# Substitutions in a nanobody against a CRP/FNR family regulator

The target is a CRP/FNR family transcriptional regulator (anaerobic regulatory protein) from Pseudomonadaceae.

Target sequence: MSTTIPLRRVAEPHCNECSLVSLCLPTELTDNELIQVDQIITHGRTLQPGDVLFRQGEPALSVFALRSGSLKSVAVTEKGQEQITAFYLPGEMVGLSASEGEEYPVTTTALDTSAVCEVSFARLDNLSSHLPTLRRHFLKLMSREIRDSQQMMLLLSKKTAEQRLATFLLDLSARHRTRGYSATSFRLAMSRHDIADYLGLAVETVSRVLTRFSQADLLVVDGKQIDFNIAPGDFYARVEELF

Starting nanobody, numbered sequentially rather than by an antibody scheme: QVQLQESGGGLVQAGGSLRLSCAASERSFDLSVMGWFRQGPGKEREFAAAIESSDGNTYYADSVKGRFTISRDNDKNTVYLQMNSLKPDDTAVYYCAATYLLWEDLIADAEFYFYWGQGTQVTVSS

Predicted starting complex, target first:
């Protein structure tokens, strides 16, 4: 009897059909090389809001690419104090802060319904030893992670609350532009509490600063919806002038 | 507030060289990227070159690659643009620009540079 089990739909696109491929992989890969990369990727994993992708302290076996949705990463102390270390948008690599033989230093969870691509470190290491373009790309992504962390250290040590929040919004603006989304009108995936945690500010401070930006006609803020009233290139200097 | 001050512009014959300088007023360690844009007569502002503060990685528009070299002096918070083999088409106002954001994909996008100098005129005669 051949009628009892429906074919499971594999709905997830392969890399050659993915609209985000240029964000995840080098554009110099040949078609054959792209097929080799696709063969080591697990495409079908989905997460619901609040689901854990990986936990702090788990063996670091895989790196991930976010295909849709959004994620956050949180480091937790022994006393249960939390610090958000990153937010992720589609096309971004997740799990680069650990390598094979290490543990994940953070817990990463979905902020909304998300889909990810998964690649084991072991398979990635083996393939990249035969694809120098892929290896160089991976090293470049890791270097970007380090630079982002250095910039965060400067933000937390040198910037005012107004400057921190302006930097955060402009960083999101740039990341939306890179994905072909609006750089001036976008919806935040995270709460005020998460923004405050990330920026090392009280929630009340984040709310007060957003109100100041709105009252100065720099932004329209409606819940999680952000609309810039001036060009992003003018925004930071205007914030420094006014506040 | 970071202030950017350009110098080194002027008149030069085709095939000649000029070196532009851009000094940042303070705290250059806070700036992720410094670079140069230019605006020719009747044209839109376009990217010329940029350099990252941390790694010294450099970026060039195709129209200047091989002829222009961007460099920096970390001690003086100054970025230089060495322009060789100048052509009349290089005639433009050259603007120094800087940003706290490090996005390689947007390095040529003027909208994500937050500080700008007043510009310096470069004129290349034929």
């Amino acid at each position: 009897m051949s009628t009892t089990i429906p074919l499971r739909r594999v709905a997830e696109p392969h890399c050659n059909e993915c609209s985000l491929v240029s964000l995840c992989l080098p554009t110099e890969l040949t078609d054959n090389e792209l097929i080799q990369v696709d063969q080591i990727i697990t495409h079908g994993r989905t997460l619901q809001p609040g689901d854990v992708l990986f936990r702090q302290g788990e063996p670091a076996l895989s790196v991930f690419a976010l295909r849709s949705g959004s994620l956050k990463s949180v480091a937790v102390t022994e006393k249960g104090q939390e610090q958000i270390t990153a937010f992720y948008l589609p096309g971004e690599m997740v799990g680069l802060s650990a390598s094979e033989g290490e543990e994940y230093p953070v817990t990463t969870t979905a902020l909304d319904t998300s889909a990810v691509c998964e690649v084991s470190f072991a398979r990635l290491d083996n393939l990249s030893s035969h694809l120098p373009t892929l290896r160089r790309h991976f090293l470049k992504l890791m270097s970007r992670e380090i630079r982002d962390s250095q910039q965060m250290m400067l933000l937390l040590s040198k910037k005012t609350a107004e400057q921190r929040l302006a930097t955060f919004l402009l960083d999101l603006s740039a990341r939306h532009r890179t994905r072909g989304y609006s750089a001036t009108s976008f919806r935040l995936a995270m709460s005020r509490h998460d923004i405050a945690d990330y920026l090392g500010l009280a929630v009340e401070t984040v709310s007060r600063v957003l109100t100041r930006f709105s009252q100065a006609d720099l932004l329209v803020v409606d819940g999680k919806q952000i609309d810039f009233n001036i060009a992003p290139g003018d925004f930071y200097a205007r914030v420094e002038e006014l506040f | 507030q970071v202030q950017l001050q350009e110098s080194g512009g002027g008149l030069v014959q085709a095939g000649g060289s000029l070196r532009l300088s851009c000094a940042a007023s303070e705290r250059s360690f806070d700036l992720s990227v410094m670079g140069w844009f230019r605006q020719g007569p009747g044209k839109e502002r376009e990217f010329a070159a940029a350099i990252e503060s941390s790694d010294g990685n450099t970026y060039y528009a195709d129209s200047v690659k091989g002829r222009f070299t961007i460099s920096r002096d970390n001690d003086k918070n100054t970025v230089y643009l060495q322009m060789n083999s100048l052509k009349p088409d290089d005639t433009a106002v050259y603007y120094c620009a800087a940003t706290y954001l490090l996005w390689e994909d947007l390095i040529a996008d003027a909208e994500f540079y937050f500080y700008w100098g007043q510009g310096t005129q470069v004129t290349v005669s034929s």

All structures and outcomes here are computed by a structure prediction model, and none has been measured in a laboratory.

## CDR3 at target Tyr236 and CDR1 at target Leu154

The first trial makes the substitution Y100R in CDR3, where binder Tyr100 rests against target Tyr236. It is predicted to be harmless but brings no gain, so the starting design remains the parent sequence, the one on which the next trial is built.

Arg100 still meets Tyr236 and adds a salt bridge to target Glu240. Elsewhere, binder Asp105 pairs with target Arg144, and binder Phe112 and Phe114 reach target Pro232 and Gly233, respectively. Packing is lost between binder Leu101 and target Asp171, and between binder Tyr115 and Tyr236, so gains and losses may cancel.

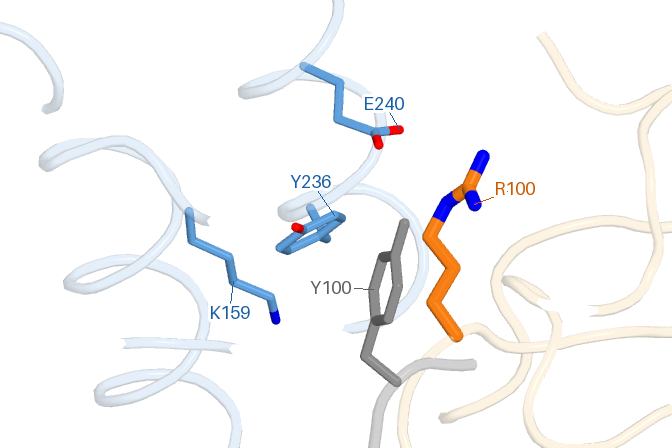
Y100R beside target Lys159, Tyr236 and Glu240, with the old side chain in gray, the new one in orange and target residues in blue. In every panel, a dashed line is a polar contact in that particular model; the description keeps to bonds found in a majority of the models.

D30T replaces a CDR1 aspartate that only grazes target Gln151 and Leu154. The substitution is expected to hurt and is not kept. The model cannot place this variant on the target with confidence, so there are no reliable new contacts to explain the result. Because Asp30 touches so little, an effect of the β-branched threonine on loop shape is one possibility.

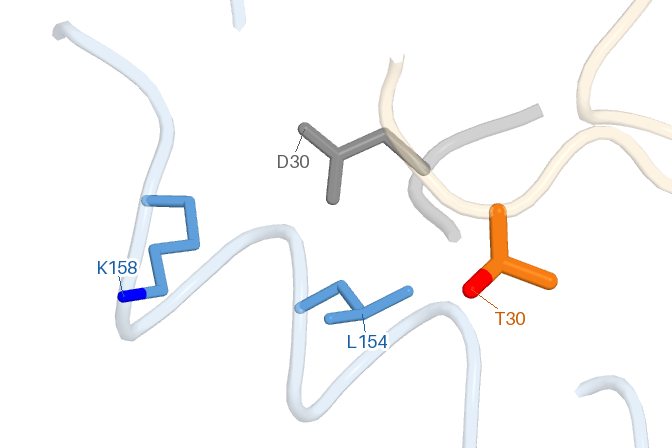
D30T with target Leu154 and Lys158.

Y100V returns to the CDR3 tyrosine that lies against target Tyr236. By the model, this variant is far more likely to bind, and it becomes the parent sequence. Val100 preserves the Tyr236 contact, while binder Phe112 gains one with target Pro232. Tyrosine, arginine and valine all reach Tyr236, and the Pro232 contact also appears with arginine, so neither contact accounts for the size of the effect. A compact hydrophobic side chain may let the loop settle more easily than either larger residue does.

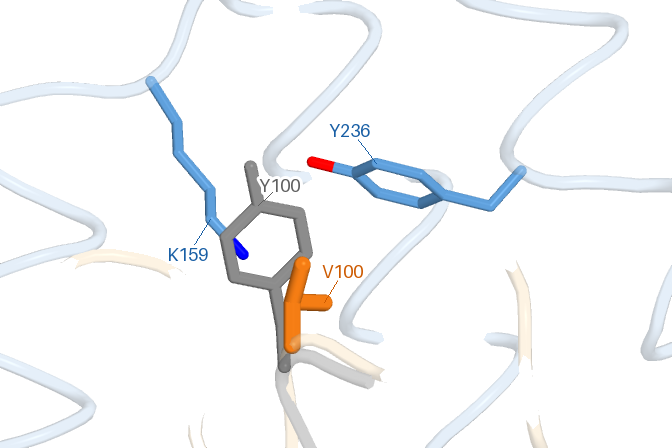
Y100V with target Lys159 and Tyr236.

## The helix bearing target Arg147 and Gln151

In CDR1, S32R replaces a serine that forms a hydrogen bond with target Gln151. The change is predicted to be harmless, with no advantage, and the parent sequence keeps its serine. Arg32 only brushes target Arg147 and Gln151, and binder Leu101 loses its contact with target Asp171. The serine's hydrogen bond disappears at no evident cost, which suggests that it contributes little.

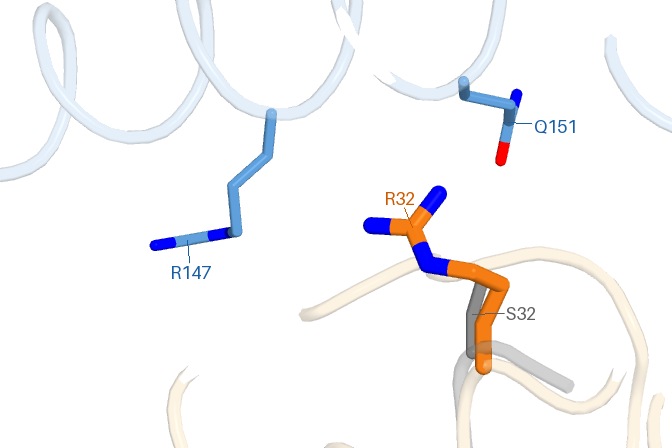
S32R with target Arg147 and Gln151.

The next trial, E52Y, alters a CDR2 glutamate that lies just within reach of target Arg147. It is predicted to be harmful and is set aside. Tyr52 leans against Arg147 and binder Leu101 picks up target Leu170, while binder Tyr115 loses target Tyr236. A likely reading is that a negative charge near the arginine is useful even without close contact, and that an aromatic ring does not make up for its removal.

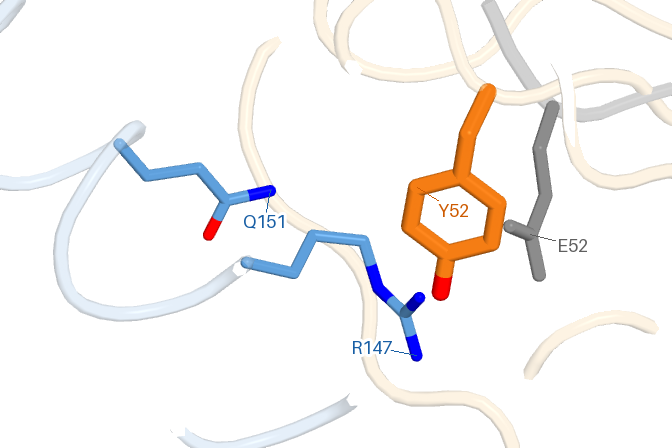
E52Y with target Arg147 and Gln151.

L102V shortens the CDR3 leucine that sits against target Arg147. This substitution is expected to help, and it joins Y100V in the parent sequence. Val102 touches the same arginine, so the contacts offer no direct explanation. Arginine has a hydrocarbon stem below its charged tip, and the shorter, less flexible valine may fit against it with less crowding.

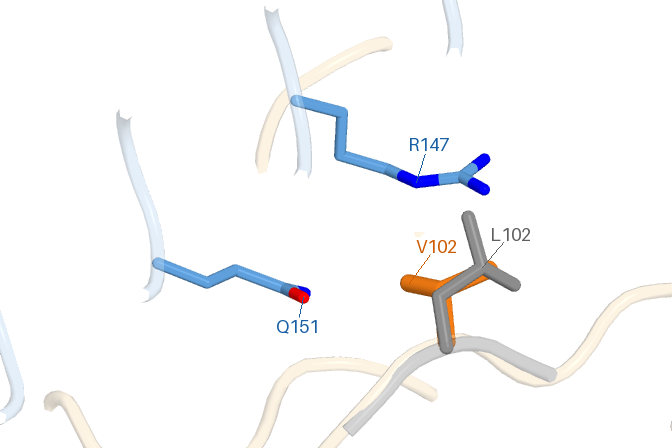
L102V with target Arg147 and Gln151.

S32D puts an acid in place of the CDR1 serine that is hydrogen-bonded to target Gln151. The model makes this variant far less likely to bind, and it is dropped. Asp32 also forms a hydrogen bond with Gln151, so the contacts do not reveal the problem. Since serine and, in an earlier parent sequence, arginine are both tolerated, the negative charge is a more plausible cause than size. A carboxylate here might be costly to remove from water, or be repelled by the binder's other acidic residues.

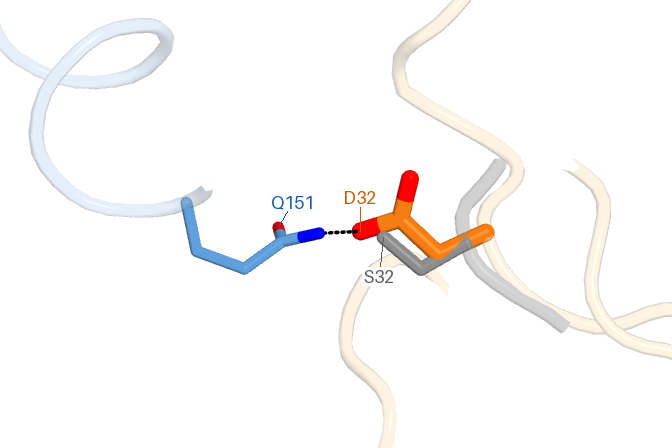
S32D with target Gln151.

V102Q exchanges the CDR3 valine resting on target Arg147 for a longer, polar side chain. It is predicted to be very harmful, so Val102 stays. Gln102 keeps the contact with Arg147 and adds a hydrogen bond to it. However, binder Glu52 and Glu104 both lose the salt bridges they make with that arginine in the parent sequence, and binder Leu101 separates from target Gln151. The glutamine appears to compete for Arg147, gaining its hydrogen bond at the expense of more valuable charge pairs.

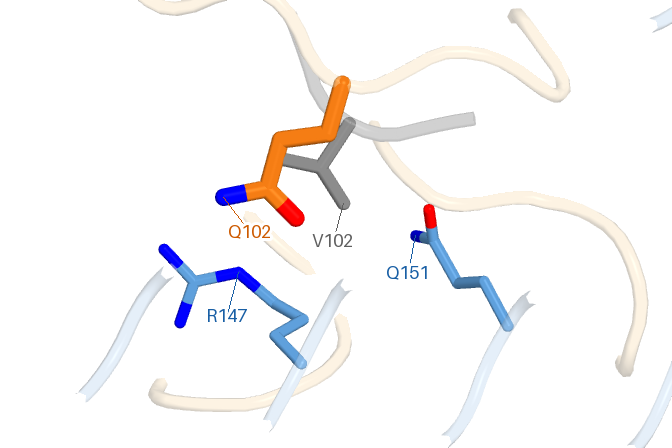
V102Q with target Arg147 and Gln151.

## The patch around target Leu170 and Ala174, and the CDR1 rim

F114I changes a CDR3 phenylalanine whose ring lies among target Leu170, Pro232, Gly233 and Tyr236. The substitution is predicted to be helpful and is carried forward with both valines. Ile114 retains Leu170, Gly233 and Tyr236 and trades Pro232 for target Ala237. Its binder neighbors also gain packing: Glu111 with target Ala231, Phe112 with target Leu170, and Tyr115 with target Glu240. A smaller side chain that is still hydrophobic probably allows this stretch of the loop to lie closer to the surface.

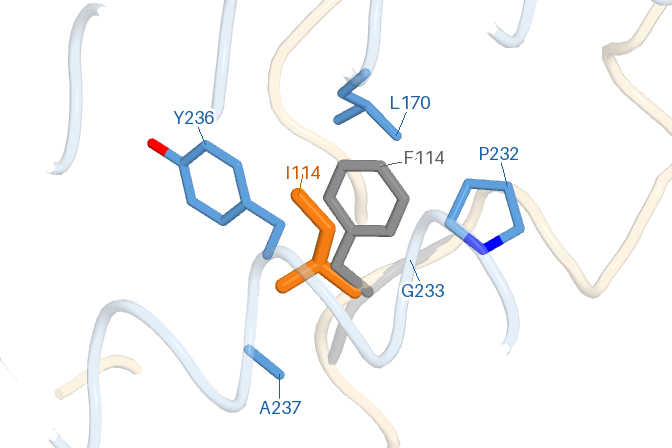
F114I with target Leu170, Pro232, Gly233, Tyr236 and Ala237.

Back in CDR1, D30F replaces the aspartate, which now makes only a glancing contact with target Leu154. It is expected neither to help nor to hurt, and is not adopted. Phe30 lies against Leu154 and target Lys158, but extra contact at this edge seems to add little. The tolerance of phenylalanine also suggests that the earlier threonine result is not simply due to losing a negative charge.

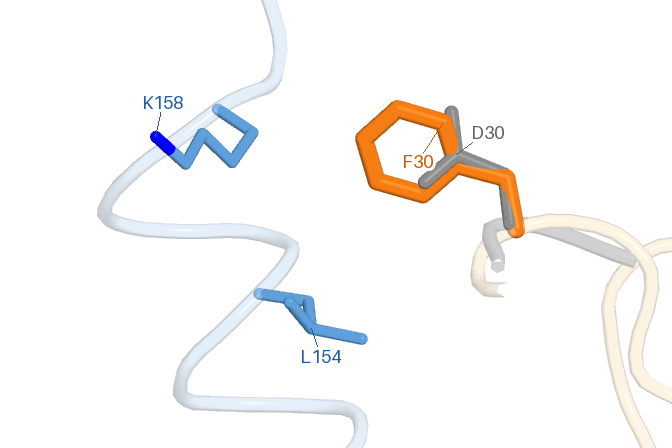
D30F with target Leu154 and Lys158.

L106N introduces an amide where a CDR3 leucine covers target Ala174 and Arg177. By the model, the variant is less likely to bind, and the leucine is retained. Asn106 forms hydrogen bonds with the backbone of Ala174 and with target Thr178, while binder Phe112 gives up target Leu170 and touches target Ala183. The new bonds probably replace ones that these groups could already make with water, and so fail to repay the loss of hydrophobic contact.

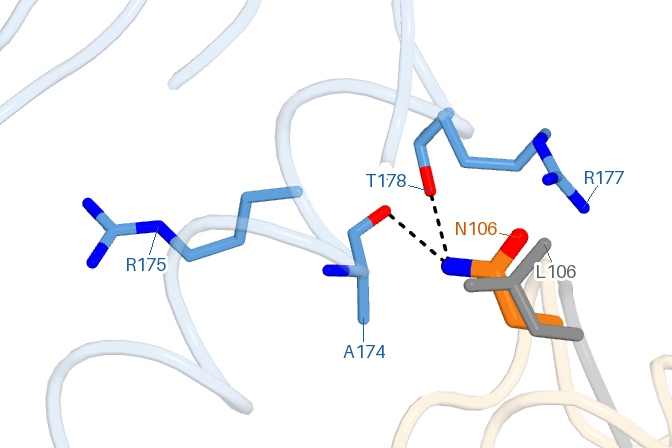
L106N with target Ala174, Arg175, Arg177 and Thr178.

I114E places a charge where the CDR3 isoleucine contacts target Leu170, Gly233, Tyr236 and Ala237. It is expected to hurt severely, and the parent sequence is unchanged. No dependable bound arrangement emerges, so the contacts of Glu114 are unknown. The likely difficulty is burying a carboxylate against a largely nonpolar patch, which accommodates both phenylalanine and isoleucine.

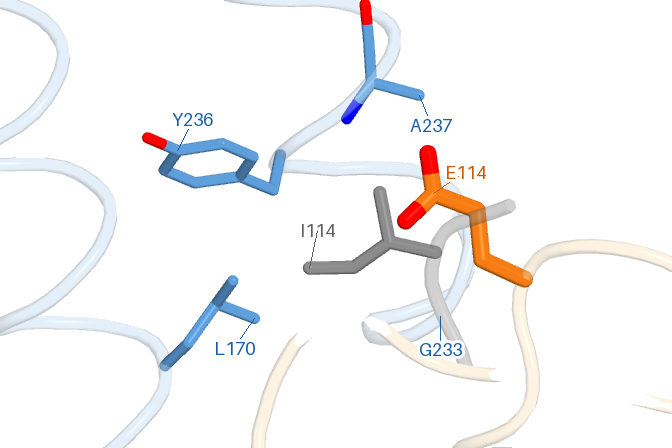
I114E with target Leu170, Gly233, Tyr236 and Ala237.

F29Y adds a hydroxyl to the CDR1 phenylalanine that leans on target Leu154. This is predicted to be harmless but no improvement, and Phe29 remains. Tyr29 loses the Leu154 contact and only skims target Lys158. As with D30F, the result suggests that the amount of packing around Leu154 has little influence.

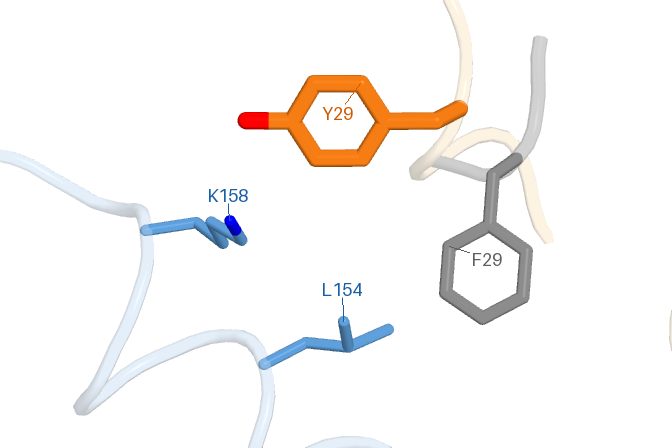
F29Y with target Leu154 and Lys158.

## The basic stretch of target Lys140, Arg144 and Arg147

V102D substitutes an acid for the CDR3 valine lying against target Arg147. The change is predicted to be harmful and is not carried forward. Asp102 makes a backbone hydrogen bond to target Arg144 but no longer rests on Arg147, and it forms no salt bridge. Taken with the leucine and glutamine variants, this suggests that position 102 serves best as a small nonpolar support for the arginine, with other binder residues supplying the opposite charge.

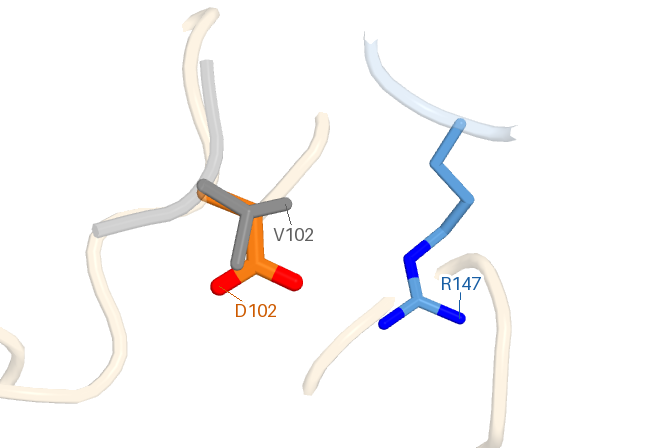
V102D with target Arg147.

E104Q removes the charge from a CDR3 glutamate that forms salt bridges with target Lys140, Arg144 and Arg147. By the model, the variant is about as likely to bind as the parent sequence, which keeps Glu104. Gln104 forms a hydrogen bond with Arg144, and Asp55 in the binder's CDR2 gains a salt bridge with Arg147. The binder's acidic residues may be partly interchangeable here, with one taking over when another is removed.

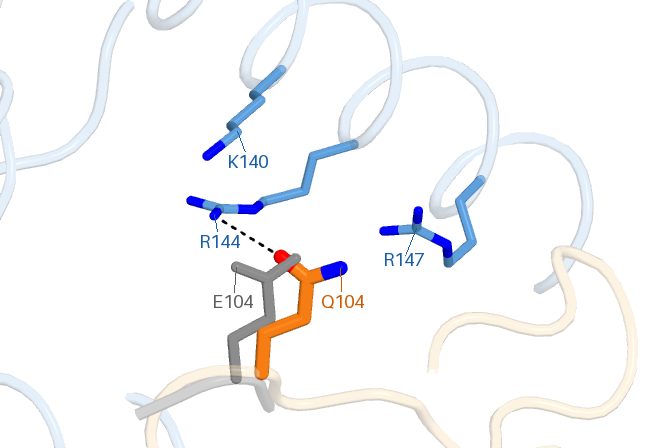
E104Q with target Lys140, Arg144 and Arg147.

## The complete interface

The best design carries Y100V, L102V and F114I, each of which replaces a CDR3 side chain with a smaller, β-branched hydrophobic one. By the model, it is far more likely to bind than the starting nanobody, and its interface is predicted with confidence.

Final sequence: QVQLQESGGGLVQAGGSLRLSCAASERSFDLSVMGWFRQGPGKEREFAAAIESSDGNTYYADSVKGRFTISRDNDKNTVYLQMNSLKPDDTAVYYCAATVLVWEDLIADAEFYIYWGQGTQVTVSS

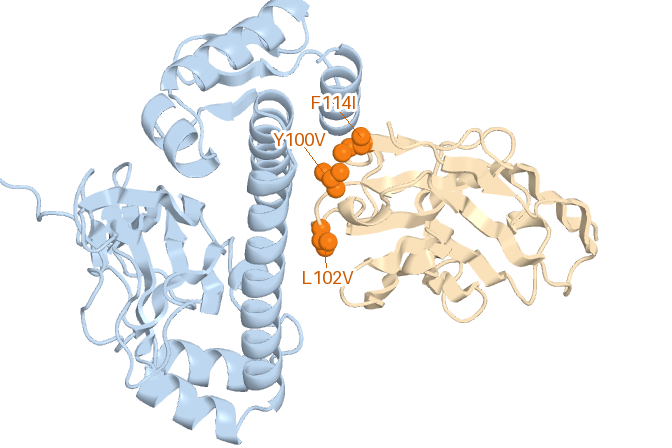
The whole final complex, with the target in pale blue, the binder in pale orange and the side chains changed by Y100V, L102V and F114I as orange spheres.

The predictions favor an interface carried mainly by CDR3, with compact hydrophobic side chains against the target's helices. Of the residues tried, valine is preferred at binder position 100 against target Tyr236 and at position 102 against target Arg147. Isoleucine is preferred at position 114, among target Leu170, Gly233, Tyr236 and Ala237, and leucine is preferred to asparagine at position 106, over target Ala174 and Arg177.

Acidic partners for the target's basic helix also appear favorable. Binder Glu52 is preferred to tyrosine beside target Arg147, although Glu104 can become glutamine without a predicted penalty. Other CDR3 contacts are present in the modelled complex but untested by substitution. Binder Trp103 and Phe112 cover target Leu170 and Ala174, binder Asp109 and Glu111 pair with target Arg177, and binder Tyr115 forms a hydrogen bond with target Glu240.

The predictions disfavor polar or charged replacements at binder positions 102, 106 and 114, even where these add hydrogen bonds. CDR1 tolerates several substitutions without benefiting from them, but threonine at position 30 and especially aspartate at position 32 are expected to hurt.